Mutations in a nanobody directed at a bacterial ACT domain-containing protein

The surface covered by the nanobody is a patch of loops and adjoining strands on a bacterial ACT domain-containing protein, where hydrophobic side chains lie beside charged ones. None of these binders has been made or assayed, and all structures and outcomes are computed.

Target sequence: MKTTPYMAMMGTSSQRLRFLPGRFQIDHHPTGHVPPVDVDWLVMVRAPDGLTVVRHAEAAPAQAWLALYSGDTAHELEATGMLSALLVPLKDAGISVFVGSTFEADVVLVPEARRDDAVQALRRAGHHVA

Starting binder sequence: QVQLVESGGGLVQPGGSLRLSCAASGFKLRDYFLYWVRQAPGKGPEWLSHMGVFGLSIKYTDSVKGRFTISRDNAKNTLYLQMNSLKPDDTAVYYCVARDPSYDDLDYWGQGTQVTVSS

In silico complex, binder last:
């Protein structure tokens, strides 16, 4: 059995990313909170620490987040390899992230104040950011 | 060639209904904050309804709440306003507006469609 060339596997980690429209905020609610259904939410996670909701920001949030989306790439379901290829360059650049995986893609949130640093880090890692 | 084109306006009797359409070209409505705005003769613009980017946040001004319904068909790239129980005070030019949610500084406006509610 031939091993896949390392360079070919590195090439498959190159992704096309775009920012989803708008600014987002990350809200935390206590355990048992009813999920909001009338806000433009992007991600909801129910966990032992409560309910986390990523939603379109109201005007002038204290901290705004931007969402990078990888779902415009062809139908390849390599979620774990695909996500780490985004997170490693962001971690190496010291950029805080919030992550939500979808069925065929990832959404990676970065602080709005770090937008240009995030784009630079991802492009240096071989990704296309629109 | 960014464009919004409203249609469906006209003359209608009080109590009647109309459905306005706003067809977009050159961009996808699903990526924008969407609004219906009207302007009656000699008055300032009134922002009637809002739809968030994902279509989950929907809001109305008190004067139309319960009578008007905003909706969107992403496949047709078209925004709608269903107007029921129309009153003479609803007479105005109606505009659809798409606002870029990323930077809050760019609005696209249609040319407007006239709605006249009269006996």
């Amino acid at each position: 059995m031939k091993t896949t060339p390392y360079m070919a596997m590195m090439g498959t980690s190159s992704q096309r990313l775009r920012f989803l429209p708008g600014r987002f905020q990350i809200d935390h609610h206590p355990t048992g909170h009813v999920p909001p259904v009338d806000v433009d939410w992007l991600v909801m996670v129910r966990a032992p620490d409560g309910l986390t909701v990523v939603r379109h920001a109201e005007a002038a949030p204290a901290q705004a987040w931007l969402a990078l989306y990888s779902g415009d790439t062809a139908h390849e379901l390599e979620a774990t390899g695909m996500l780490s290829a985004l997170l490693v360059p962001l971690k190496d650049a010291g950029i805080s992230v919030f992550v939500g995986s979808t069925f065929e893609a990832d959404v990676v949130l970065v602080p709005e104040a770090r937008r240009d640093d995030a784009v630079q880090a991802l492009r240096r890692a071989g990704h296309h950011v629109a | 060639q960014v464009q919004l084109v409203e249609s469906g306006g006209g003359l209608v009797q009080p109590g009647g209904s109309l459905r306005l359409s706003c067809a977009a070209s050159g961009f996808k409505l699903r990526d924008y904050f969407l609004y219906w705005v009207r302007q009656a003769p000699g008055k300032g613009p009134e922002w009637l309804s809002h739809m968030g980017v994902f279509g989950l946040s929907i809001k109305y001004t008190d004067s139309v709440k319960g009578r008007f319904t905003i909706s969107r068909d992403n496949a047709k790239n078209t925004l709608y306003l269903q107007m029921n129980s129309l009153k003479p005070d609803d007479t105005a030019v109606y505009y659809c507006v798409a606002r870029d949610p990323s930077y809050d500084d760019l609005d696209y406006w249609g040319q407007g469609t006239q709605v006249t509610v009269s006996s």

Residues are numbered sequentially along each chain, without an antibody numbering scheme. In the starting model, binder residues V53 to S57 of CDR2 make backbone hydrogen bonds to target D40, and binder F54 lies against target F24, D40, W41, L42 and H56. Binder D31 in CDR1 and P101 and S102 in CDR3 meet the target loop containing P21 and G22. Each trial mutates the best design so far, called the reference, and is compared with it.

Trial 1 introduces V53T+S57Y+P101N, and the variant is predicted to associate with the target far less readily than the reference. Originally, binder V53 rests on target H56, S57 on target V39 and D40, and P101 on target P21 and G22. The variant cannot be placed reliably, so its contacts are unknown. Added polarity at 53 and 101 or added bulk at 57 could be responsible, and the starting design remains the reference.

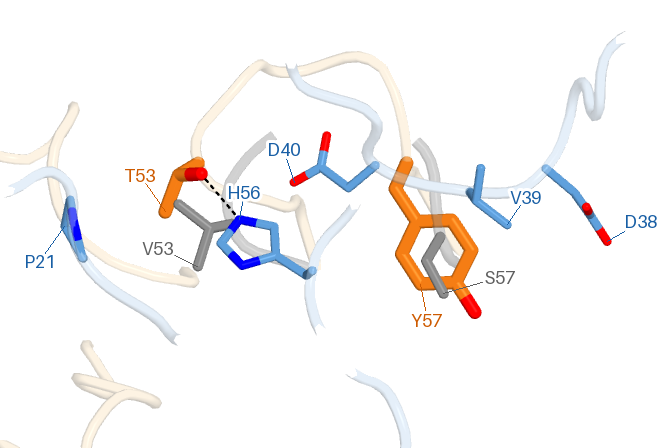
Binder S57Y+V53T near target P21, V39, D40 and H56, with old side chains in gray, new ones in orange and target residues in blue. Throughout, dashed lines are the polar contacts of just the one model drawn; only those that persist from model to model count as bonds in the text.

With D31W, in trial 2, affinity is expected to decrease. Binder D31 sits against target P21, whereas the tryptophan variant has no dependable bound model. Aromatic rings often pair well with proline, but this one may be too large for the site. The mutation is discarded.

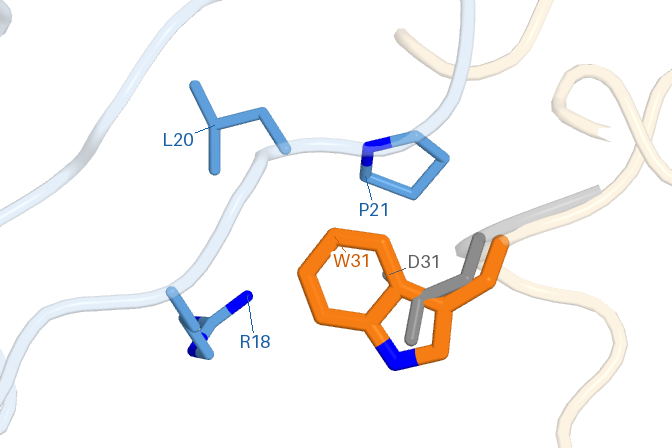
Binder D31W beside target R18, L20 and P21.

Swapping in G52A+V53P+F54L in trial 3 leaves a weaker predicted binder. In the reference, binder G52 only grazes target D40, while V53 and F54 bond to it through their backbones. The new geometry is uncertain. Proline lacks a backbone NH and leucine offers less surface than phenylalanine, both plausible costs, though neither is tested alone. The reference stands.

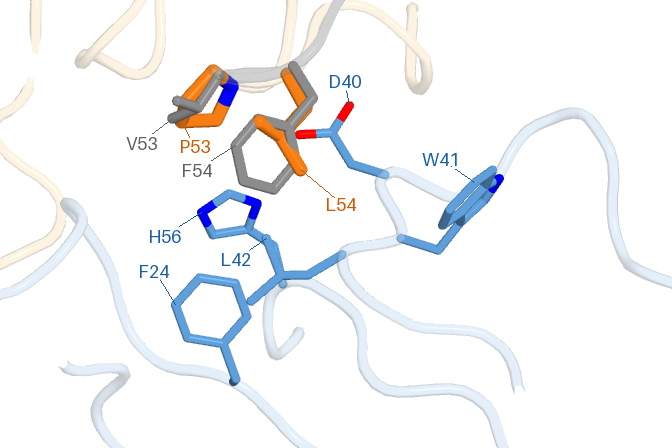
Binder F54L+V53P with target F24, D40, W41, L42 and H56.

In trial 4, the predicted effect of H50F on affinity is beneficial. Binder H50, in CDR2, has no persistent contact with the target, but F50 lies against target E58. That glutamate also gains a hydrogen bond from binder S57 and a salt bridge with binder K59. The phenyl ring may support the aliphatic part of the glutamate, positioning its carboxylate for these polar partners. H50F is carried forward in the new reference.

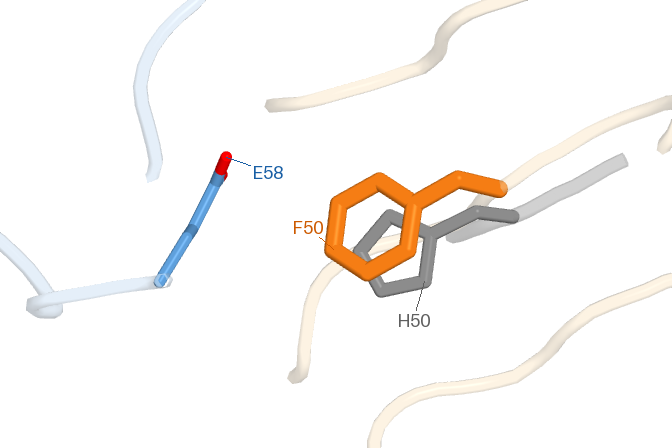
Binder H50F and target E58.

Trial 5 compares D31E+F54W+K59N with the reference, and the computed outcome is strongly negative for binding. Beforehand, binder D31 touches target P21, F54 occupies the hydrophobic patch, and K59 pairs with target E58. No trustworthy complex emerges afterward. Asparagine cannot keep the salt bridge, and tryptophan may overfill the space that holds phenylalanine. The set is dropped.

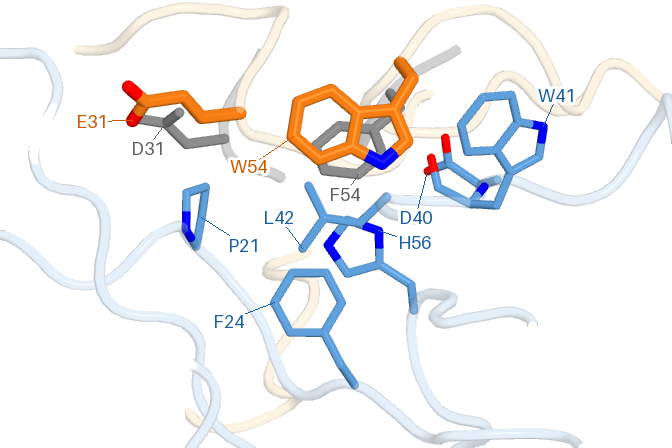
Binder F54W+D31E among target P21, F24, D40, W41, L42 and H56.

In trial 6, S102R is predicted to render the binder less sticky toward the target. In the current reference, binder S102 makes a backbone hydrogen bond to target R23, whereas R102 merely brushes target G22 and R23. Repulsion between the two arginines may explain the loss of the bond. Serine is retained.

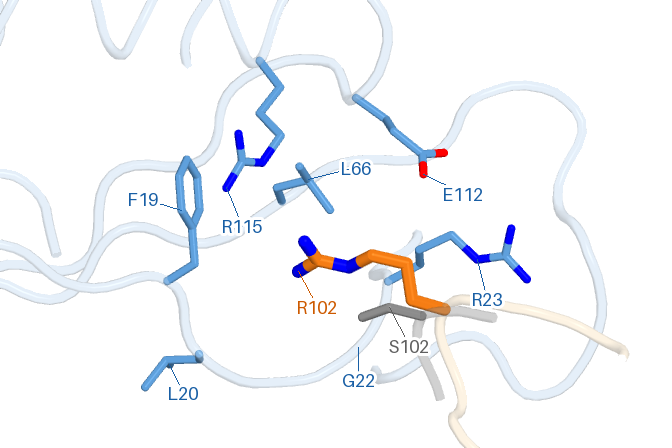
Binder S102R near target G22, R23, L66, E112 and R115.

The D31E+D104Y variant of trial 7 is modelled to associate about as readily as the reference. Binder E31 rests on target P21 just as the shorter aspartate does. In CDR3, D104 has no stable partner, while Y104 forms a hydrogen bond to target E112. The added bond brings no evident benefit, perhaps because it only replaces bonds to water. The reference is unchanged.

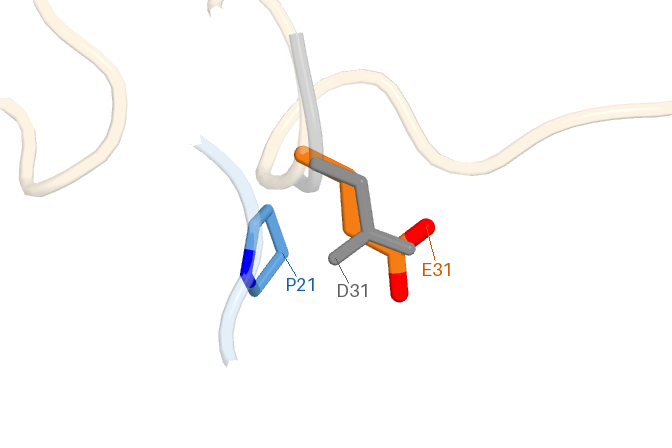
Binder D31E next to target P21.

With L56Y+P101G, in trial 8, predicted affinity decreases sharply. Binder L56 normally lies on target D40 and W41 and bonds to D40 through its backbone, while binder P101 meets target P21 and G22. The variant's placement is unresolved. Tyrosine may fit poorly where leucine sits, or glycine may loosen a loop that proline stiffens. Neither mutation is kept.

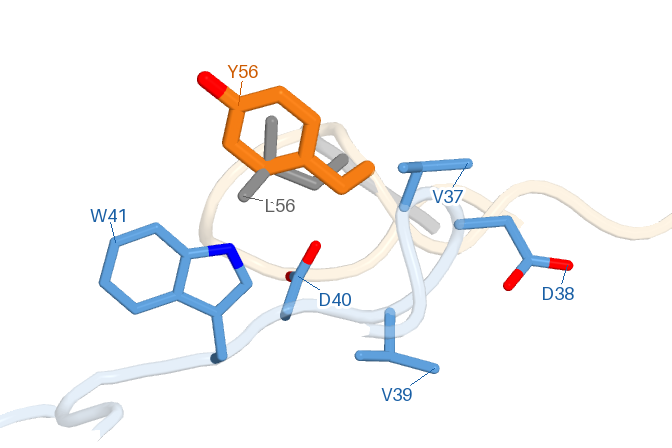
Binder L56Y alongside target V37, D38, V39, D40 and W41.

Swapping in D31E+S102Y+D104Y in trial 9 yields a stronger predicted binder. Binder E31 stays on target P21. Binder Y102 preserves the backbone bond to target R23, lies against R23, L66 and E112, and hydrogen-bonds to E112. Binder Y104, unlike the unengaged aspartate, covers target R23 and A57 to A60 and bonds to the backbone of A57.

This variant differs from that of trial 7 only by S102Y, so that mutation makes the difference in this background, although it may need Y104 beside it. The two rings plausibly cooperate around target R23, since aromatic faces suit an arginine side chain. All three mutations enter the reference, joining H50F.

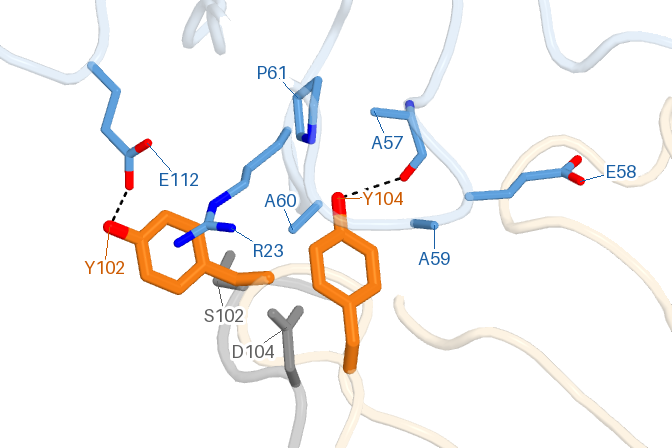
Binder D104Y+S102Y with target R23, A57 to P61, and E112.

In trial 10, the expected effect of G52R+L56M on affinity is severely detrimental. Binder G52 lies just within reach of target D40, and binder L56 contacts D40 and W41, but the mutated side chains cannot be located with confidence. Although arginine complements aspartate in charge, there may be no room for it here. The methionine may also contribute, and the pair is rejected.

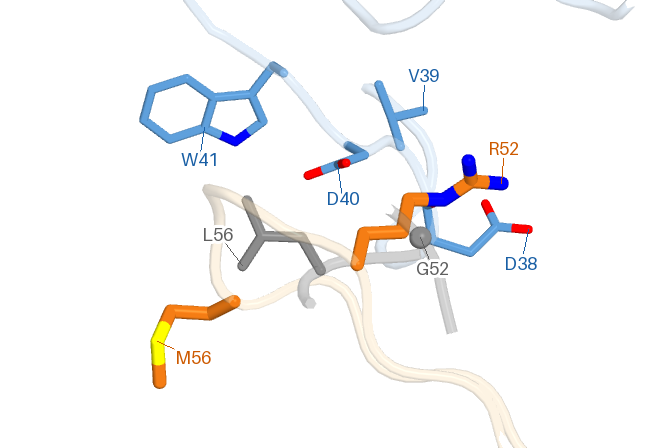
Binder L56M+G52R near target D38, V39, D40 and W41.

Trial 11 sets F50G+F54M+P101H against the reference, with a computed outcome that is strongly negative for binding. The original binder residues contact separate sites on the target: F50 meets E58, F54 the hydrophobic patch, and P101 meets G22. The variant gives no reliable arrangement. Removing two aromatic rings from the interface is a likely cost, but it cannot be separated from the loss of proline. The reference is kept.

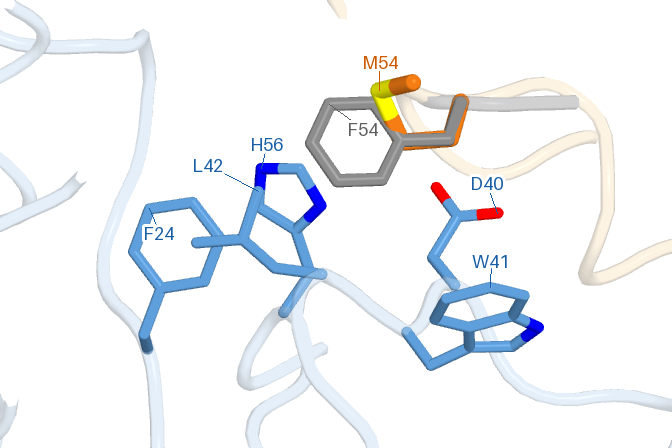
Binder F54M, overlaid on the reference pose, with target F24, D40, W41, L42 and H56.

In trial 12, G52N renders the binder far less sticky toward the target, by prediction. Binder G52 makes only marginal contact with target D40, and no credible pose is found for N52, so contacts alone do not explain the result. The position may require the small size or backbone freedom of glycine to shape CDR2, which would also fit the variants carrying G52A and G52R. Glycine stays.

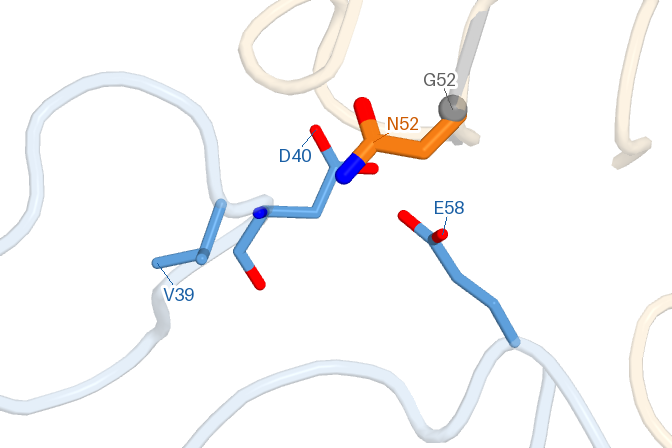
Binder G52N, superimposed on the reference pose, near target V39, D40 and E58.

Trial 13 introduces F33R+S57N, and this variant is expected to associate much less readily than the reference. Binder F33, in CDR1, leans on target E58, while binder S57 touches V39 and D40 and links D40 and E58 through hydrogen bonds. The replacement contacts are undetermined. Any attraction between arginine and glutamate apparently fails to offset the lost ring, the larger residue at 57, or both. Neither mutation is adopted.

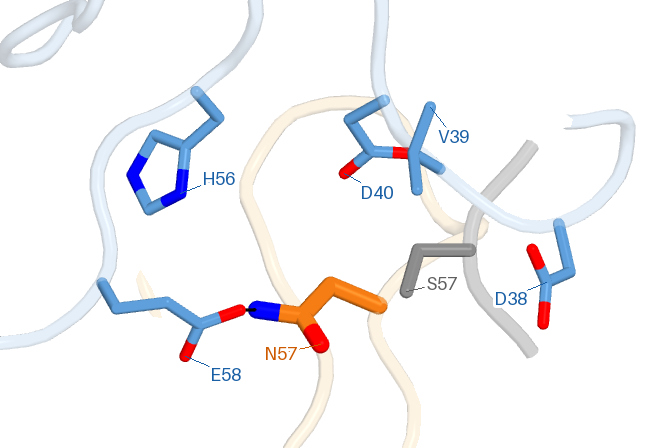
Binder S57N among target D38, V39, D40, H56 and E58.

With V53I+D107K, in trial 14, affinity is predicted to increase. Binder I53 keeps the valine's contact with target H56 and its backbone bond to D40, and also reaches P21. Binder position 107, in CDR3, has no lasting target contact as either residue. Elsewhere, binder R99 and Y102 gain hydrogen bonds to the backbones of target E58 and G22, respectively. Binder P101 loses its contact with G22, and Y102 gives up its contact with L66 and its bond to E112. The extra carbon of isoleucine is the more direct explanation, but lysine could act through loop shape or overall charge. Both mutations are carried forward.

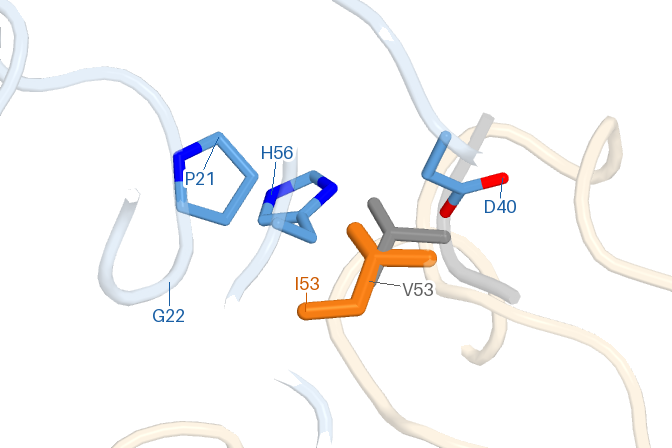
Binder V53I with target P21, G22, D40 and H56.

Swapping in F33L+R99W+Y102F in trial 15 leaves a much weaker predicted binder. In the reference, binder F33 and R99 both engage target E58, and Y102 lies on and bonds to target G22 and R23. The variant has no well-defined binding mode. It lacks the ring at 33, the guanidinium at 99 and the hydroxyl at 102, any of which could matter, and it is set aside.

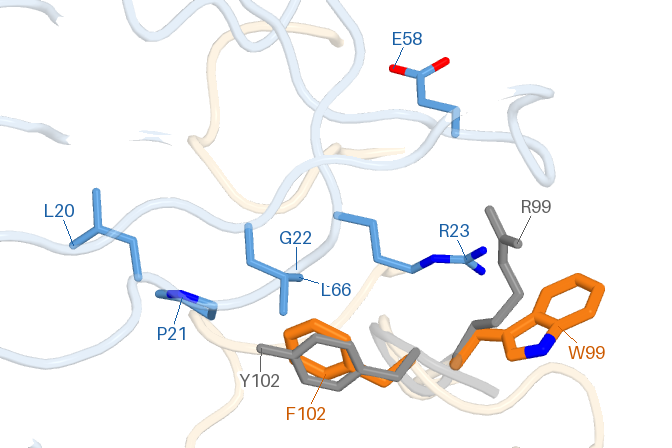
Binder Y102F+R99W, laid onto the reference pose, near target L20 to R23, E58 and L66.

The best design overall comes from trial 14 and carries D31E+H50F+V53I+S102Y+D104Y+D107K. It is predicted to bind far better than the starting design, and its interface is modelled with confidence.

Final binder sequence: QVQLVESGGGLVQPGGSLRLSCAASGFKLREYFLYWVRQAPGKGPEWLSFMGIFGLSIKYTDSVKGRFTISRDNAKNTLYLQMNSLKPDDTAVYYCVARDPYYYDLKYWGQGTQVTVSS

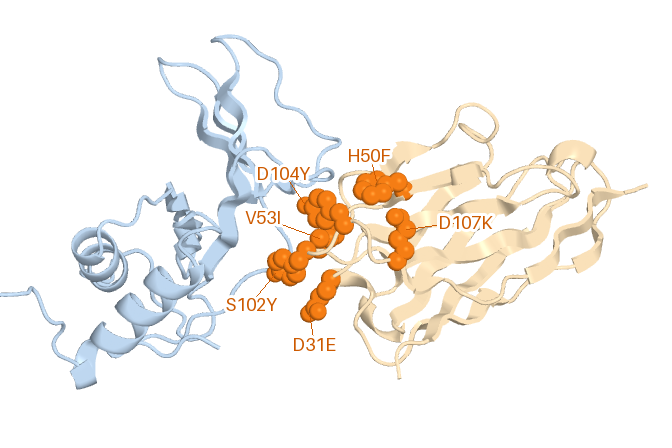
The whole final complex, with the target in pale blue, the binder in pale orange and side chains that differ from the start as orange spheres.

The predictions favor a binder whose CDR2 backbone, from 53 to 57, bonds to target D40. They favor glycine at 52, a branched hydrophobic residue at 53, phenylalanine at 54 against target F24, W41, L42 and H56, leucine at 56 and a small hydroxyl side chain at 57. Target E58 is best served by the rings of binder F33 and F50 together with polar contacts from S57, K59 and R99. In CDR3, paired tyrosines at 102 and 104 are preferred around target R23, and either acidic residue appears acceptable at binder position 31.

The predictions argue directly against asparagine at binder position 52, tryptophan at 31 and arginine at 102. They also discourage replacing binder F33, F54, L56, S57 or P101, although that evidence comes only from combined mutations.